Interviewer: How does a binder grip a patch where greasy side chains lie among charged groups and exposed backbone, all of which must give up water to meet it? Here the binder is a nanobody, and the target is a DUF2175 domain-containing protein from Acidiplasma.

The target is: MEYNCYLCNKTIKTGEKFTFTKEGSVHLDCFISNKRKSLDEGRLEYLRTLSLILDYELTYLIQLLSLRTDDKESQELVRKRITAIEKESGETTNLIYNL

The starting binder is: QVQLVESGGGVVQPGRSLRLSCAASGFTISDFVTGWYRQAPGKQRELVAYIVPGSSSTRYADSVKGRFTISRDNSKNTMYLQMNSLKPEDTAVYYCARPSLGYPDNNYWGQGTQVTVSS

The predicted pose of the binder on its target:
């Protein structure tokens, strides 16, 4: 199943940072650039902070998804961390979306 | 231990309605993007609808807008798809899913429930 970015209309490739909003799937960079255009100047530092947090969260998620281990205890920990960071990423997405 | 279990599929005549259910376990359904996908014979799996976390805002495929409604009951950790005005083109296996933000493919799928719309 293939996702397209709703801002640039290009396919989102494996390894590219992206998120979901009610508008669809969207590249991280496209999402932030578009939000910056419509945002009051007094909110730009907050957007910068949130965009860095989301970038770090998605980077960490991608690293966790690439982690391979045969150890059952390690597999379970990695799975829990993936679930936790996906939740945090969704929350950060919502904060950005509603600015 | 993430599990998604669909129910409510069946055989119905065109113009009728069905309601699908998706019981989620191993995560809180309201914290994630969750949705419905379908796969017709010989076709690729396609998005039907999803709900984003927090605001419960929704997105629909164009082919189902105005006919299908996605919802969830957070107290039951369950997602629903109300399918009205069903057409033969809606015949498919319907899957509930929690898509991954890290990969463009969905990570967690239910087993699917068959919906058949025929006269």
């Amino acid at each position: 199943m293939e996702y397209n970015c709703y801002l640039c209309n290009k396919t989102i490739k494996t390894g590219e940072k992206f998120t979901f909003t009610k508008e669809g799937s969207v590249h991280l960079d496209c999402f932030i650039s578009n939000k910056r255009k419509s945002l009051d100047e007094g909110r730009l530092e907050y957007l910068r902070t949130l965009s860095l947090i989301l970038d770090y969260e998605l980077t960490y998620l991608i690293q966790l998804l690439s982690l391979r281990t045969d150890d059952k205890e390690s597999q379970e920990l990695v799975r829990k961390r993936i679930t936790a960071i996906e939740k945090e990423s969704g929350e950060t997405t919502n904060l950005i979306y509603n600015l | 231990q993430v599990q998604l279990v669909e129910s409510g599929g069946g055989v119905v005549q065109p113009g009728r309605s069905l309601r699908l259910s998706c019981a989620a376990s191993g995560f809180t359904i309201s914290d994630f993007v969750t949705g419905w996908y379908r796969q017709a014979p010989g076709k690729q799996r396609e998005l039907v609808a999803y709900i984003v976390p927090g605001s419960s805002s929704t997105r629909y495929a164009d082919s189902v807008k105005g006919r299908f409604t996605i919802s969830r009951d957070n107290s039951k950790n369950t997602m629903y798809l109300q399918m009205n005005s069903l057409k033969p083109e809606d015949t498919a296996v319907y899957y509930c899913a929690r898509p991954s933000l890290g990969y463009p493919d969905n990570n967690y799928w239910g087993q699917g429930t068959q919906v058949t719309v025929s006269s």

Designer: Every structure and binding outcome here is computed, not measured. Replacements are always in the binder, and numbering runs sequentially along each chain, without an antibody scheme.

Interviewer: Would F32Y+Y50L+P99K leave the nanobody binding any differently from the start?

Designer: Yes, more weakly, by prediction. In CDR2, Y50 rests against target F20 and G24 and hydrogen-bonds to the backbone of T21 and G24; leucine keeps none of this. New bonds from Y32 to target T83 and K99 to target Y3 apparently cannot compensate, though no replacement can be blamed alone.

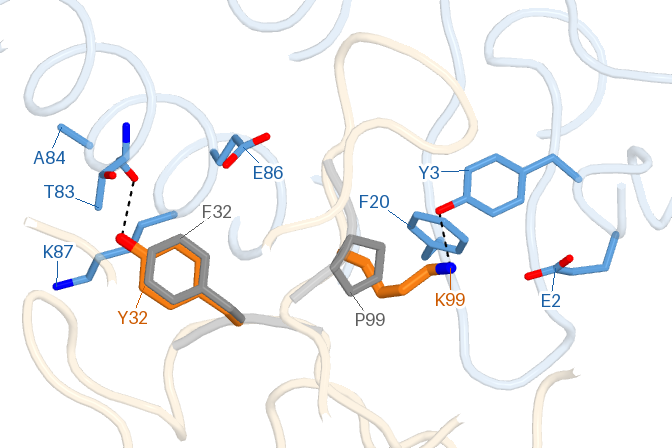
F32Y and P99K near target Y3, F20 and T83, with old side chains gray, new ones orange and target residues blue. Throughout, dashed lines are the polar contacts of just the one model drawn; a bond that most other predictions lack is treated as absent in the text.

Interviewer: What consequence does G54F have?

Designer: Essentially none for predicted binding, so the start remains the running best. The ring gives CDR2 contact with target G90, E91 and N94, but binder P53 loses its backbone hydrogen bond to N94. Gain and loss may cancel.

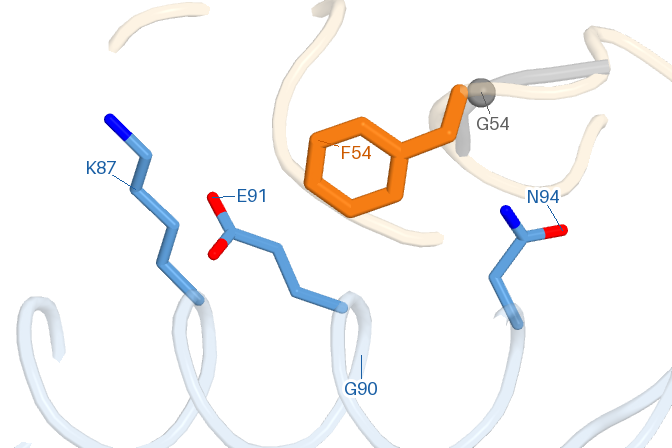
G54F beside target G90, E91 and N94.

Interviewer: If Y50W were the only difference, would binding remain the same?

Designer: No, it is predicted to fall sharply. Tryptophan still meets target F20 and G24, but the backbone hydrogen bonds vanish, and binder R59 loses contact with G24. Aromatic bulk seems no substitute for tyrosine's hydroxyl.

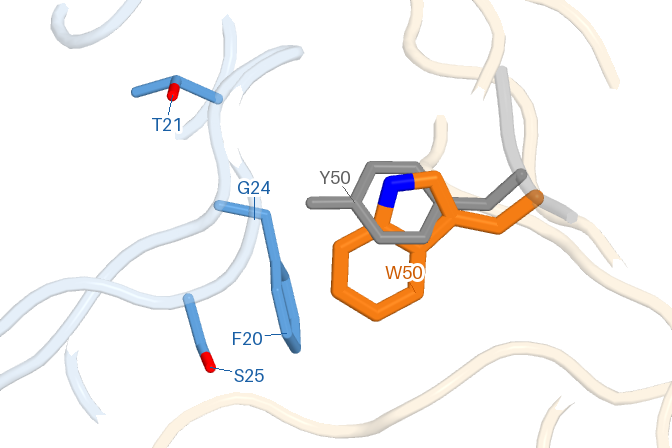
Y50W beside target F20, T21 and G24.

Interviewer: Does P53A+L101I+N107L improve binding?

Designer: No, modelled binding is far worse. A53 lacks the backbone bond to target N94. In CDR3, I101 loses the backbone bond to target E86 and trades T19 and S89 for F18 and L61. Position 107 has no lasting contact either way. The lost bonds may matter, but this round cannot separate them.

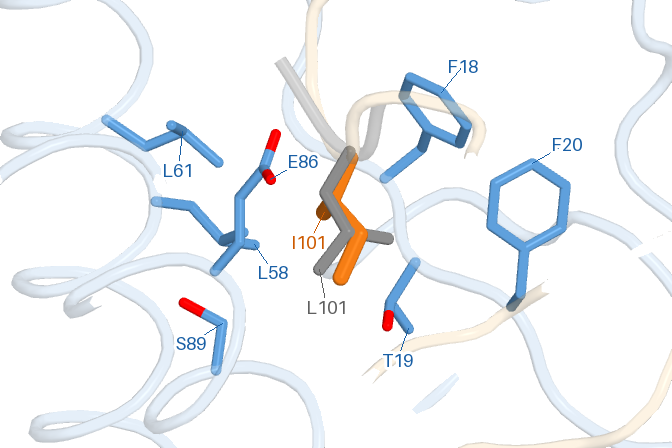
L101I among target F18, F20, L61 and E86.

Interviewer: Does G54F+P99F+Y103R compromise binding?

Designer: No, it is a predicted improvement and becomes the running best. F54 lies against target G90, E91 and N94, while F99 keeps proline's contact with target F20. R103 gives up target T14 but hydrogen-bonds to the backbone of L65, despite the target's similarly charged R68 nearby. G54F alone is neutral, suggesting that one or both CDR3 replacements contribute.

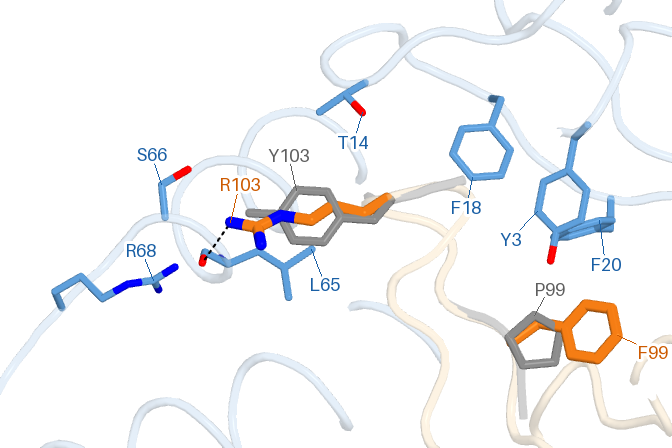
Y103R and P99F near target F20, L65 and R68.

Interviewer: Would T58K make that design bind any differently?

Designer: No, essentially no differently in the model, and it is not kept. Either side chain only grazes target K22, so the added charge probably has little to act on.

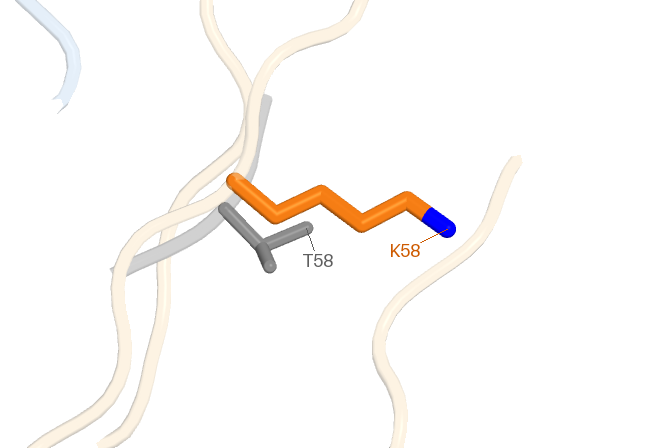
T58K, with no target residue close enough to draw.

Interviewer: What does L101F do to binding?

Designer: Predicted binding becomes weaker. Phenylalanine keeps the backbone bond to target E86 and reaches L58 and G90, but loses T19. Binder R103 also loses its bond to target L65, so the larger ring may displace the loop.

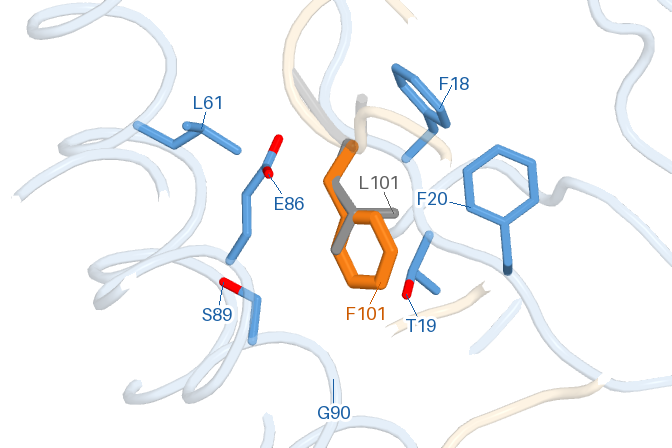
L101F among target T19, F20, E86 and G90.

Interviewer: With R98I as the only difference, would binding stay the same?

Designer: No, it is expected to decrease. R98 in CDR3 forms a salt bridge with target E86 and a hydrogen bond with T83. Isoleucine can supply neither and finds no lasting contact, which probably explains the loss.

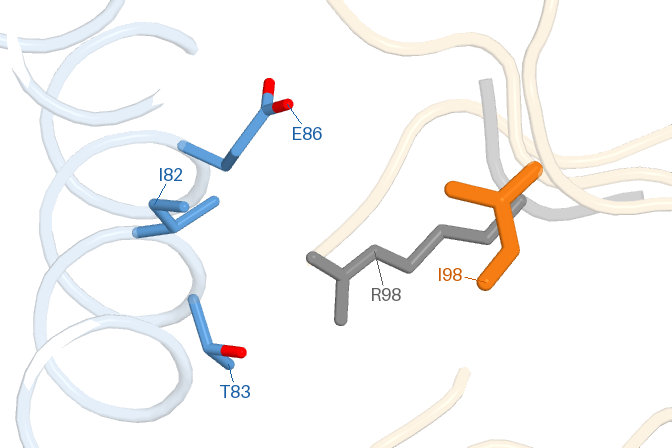
R98I near target T83 and E86.

Interviewer: Does S57G improve binding?

Designer: Yes, by prediction, and it joins the running best. Serine rests against target K22, whereas glycine hardly reaches it, so the contacts do not explain the gain. Glycine might let CDR2 bend more comfortably.

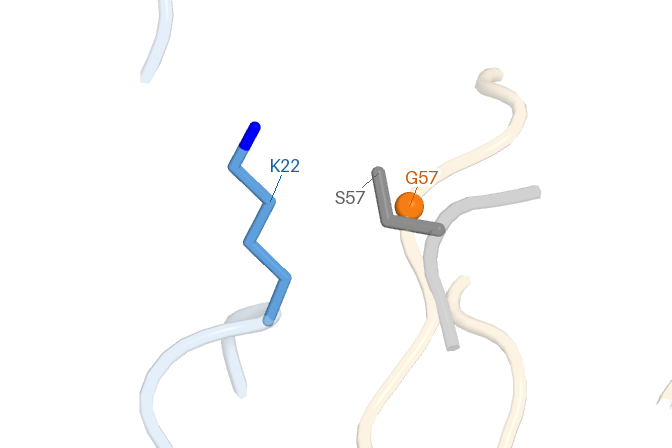
S57G beside target K22.

Interviewer: Does V33I+R98T+F99Y compromise binding relative to the running best?

Designer: Yes, severely, in the prediction. Beforehand, V33 and F99 touch target F20, and R98 holds target T83 and E86. Afterwards the binder cannot be placed reliably, so its new contacts are unknown. Losing the arginine is a plausible cause, but the other replacements may contribute.

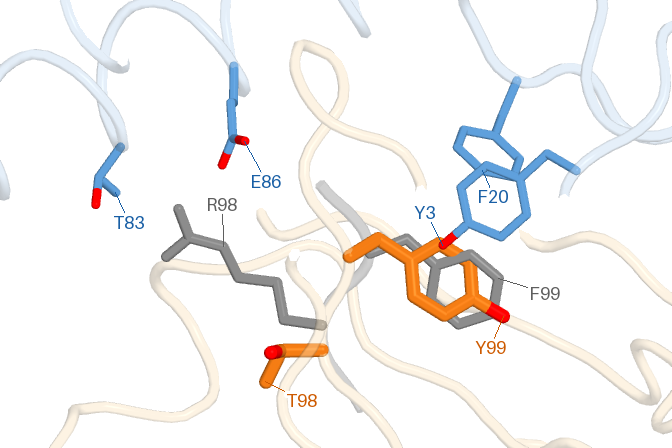
F99Y and R98T with target Y3, F20, T83 and E86.

Interviewer: Would R98N alone change how the nanobody binds?

Designer: Yes, it is predicted to bind far more weakly. The links to target T83 and E86 disappear, and binder F32 loses target K87. Asparagine is polar but short and neutral; together with isoleucine, it suggests that this position needs reach and positive charge.

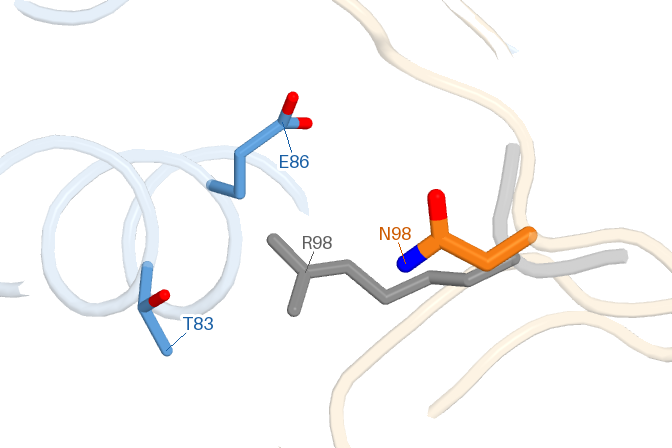
R98N near target T83 and E86.

Interviewer: What consequence does P53H+G102W+P104I have?

Designer: Computed binding becomes weaker. H53 hydrogen-bonds to target N94, and W102 spreads across target T14, G15, I62 and L65. However, I104 loses proline's contacts with target I12, T14 and F18, and binder Y50 leaves target F20. Added bulk may unsettle the existing fit, though the responsible replacement is unclear.

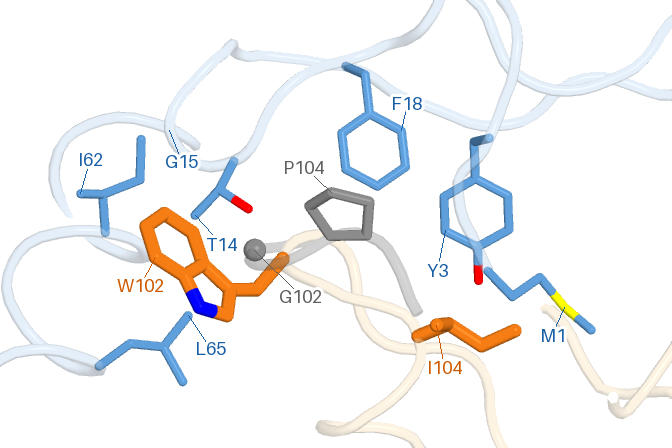
G102W and P104I near target Y3, T14, I62 and L65.

Interviewer: If L101I were the only difference, would binding hold steady?

Designer: No, it would decrease, according to the model. Leucine touches target T19, F20 and S89, with its backbone bonded to E86; isoleucine exchanges all that for target L61. The two are equal in size, so branching next to the backbone probably spoils the fit.

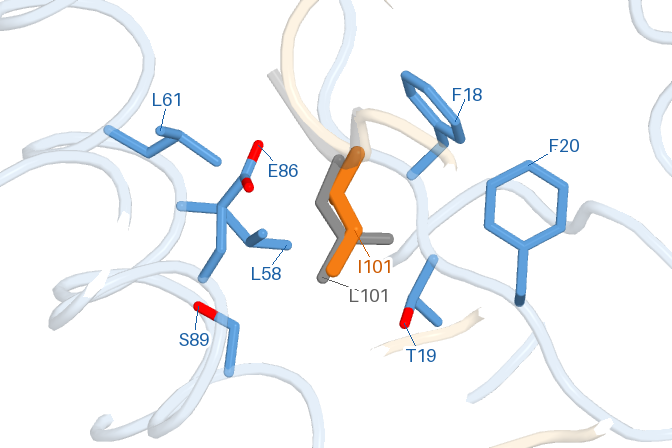
L101I among target T19, F20, L61, E86 and S89.

Interviewer: Does P104M improve binding?

Designer: No, the prediction is roughly neutral, and proline stays. Methionine retains target Y3 and I12 while losing T14 and F18, suggesting some latitude in this part of CDR3.

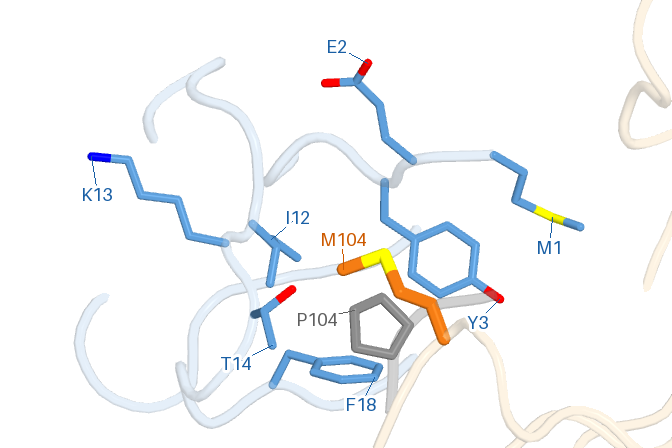
P104M near target Y3, I12, T14 and F18.

Interviewer: Does P53E compromise binding?

Designer: Yes, predicted binding suffers. Glutamate settles against target G90 without gaining a salt bridge, and binder F54 loses target N94. Repulsion from the target's E91 or the loss of proline's rigidity could be responsible.

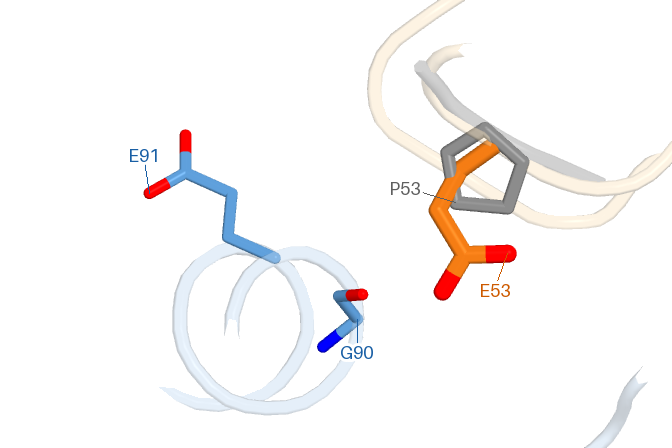
P53E beside target G90 and E91.

Interviewer: Would F32H bind any differently from the running best?

Designer: Yes, more strongly in the model, so it is carried forward. This CDR1 histidine keeps phenylalanine's contacts with target T83 and E86, drops K87, and adds a hydrogen bond to E86. A ring that can donate a hydrogen bond seems better suited to that carboxylate.

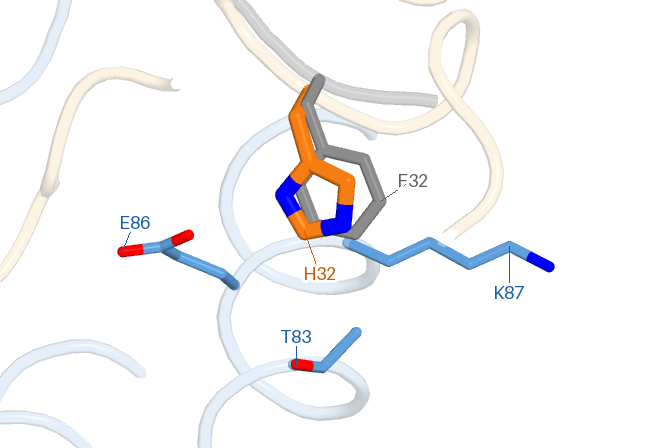
F32H beside target T83, E86 and K87.

Interviewer: What consequence does Y50W have in this background?

Designer: Predicted binding becomes much weaker. The bonds to the target backbone at T21 and G24 disappear again, now along with the F20 contact. The accumulated gains apparently cannot cover for tyrosine.

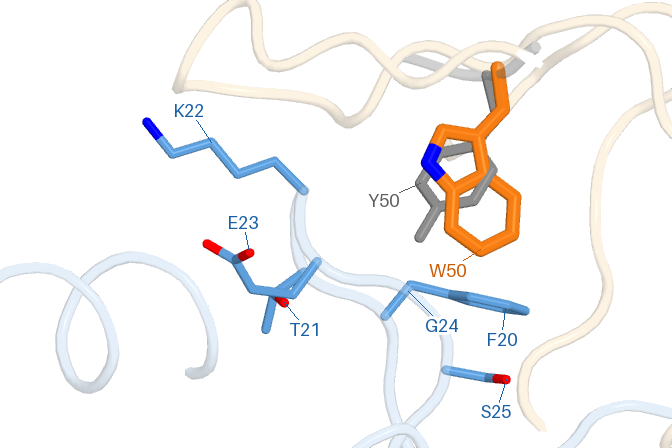
Y50W near target F20, T21 and G24.

Interviewer: If T58D were the only difference, would binding remain the same?

Designer: Yes, about the same by prediction, so threonine stays. Aspartate likewise only brushes target K22. Elsewhere, binder S56 gains a bond to target N94, while Y50 no longer rests against target G24. With either charge tolerated, position 58 looks peripheral.

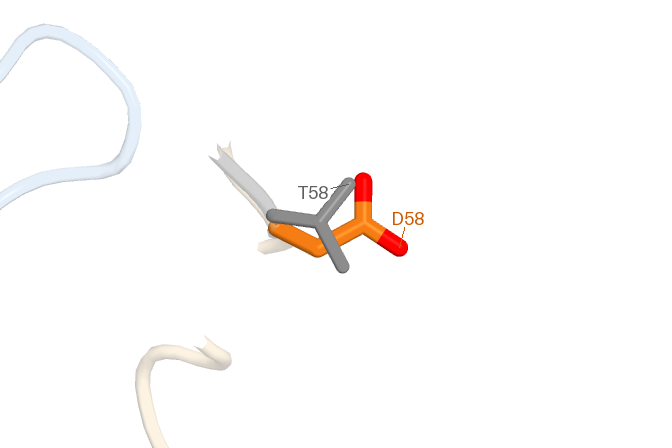
T58D, with no target residue near enough to show.

Interviewer: Which design comes out best overall?

Designer: The one carrying F32H+G54F+S57G+P99F+Y103R. It is predicted to bind far better than the start, with a confidently modelled interface.

Its sequence is: QVQLVESGGGVVQPGRSLRLSCAASGFTISDHVTGWYRQAPGKQRELVAYIVPFSSGTRYADSVKGRFTISRDNSKNTMYLQMNSLKPEDTAVYYCARFSLGRPDNNYWGQGTQVTVSS

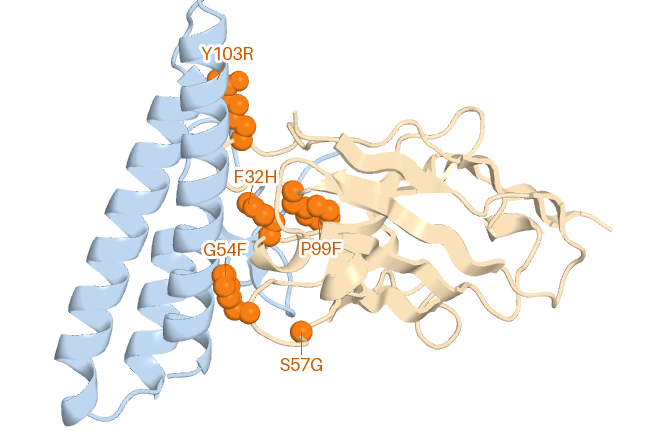
The final complex, with the target pale blue, the binder pale orange and side chains that differ from the start as orange spheres.

Interviewer: So what does this target want from a binder?

Designer: The predictions favor surrounding target E86 with polar partners: the charge of binder R98, the ring of H32 and the backbone of L101. They also favor hydrophobic cover for target F20, supplied by binder V33, Y50, V52, F99 and L101. Position 50 needs tyrosine's ability to bond to the target backbone, and 101 prefers leucine's shape. Glycine suits 57, while F54, F99 and R103 are supported only as a group.

They disfavor tryptophan at 50, shorter uncharged residues at 98, isoleucine or phenylalanine at 101, and glutamate at 53. Position 58 accepts either charge, and 104 accepts methionine. Extra contact alone does not reliably improve predicted binding, so preserve the buried polar partnerships before adding bulk.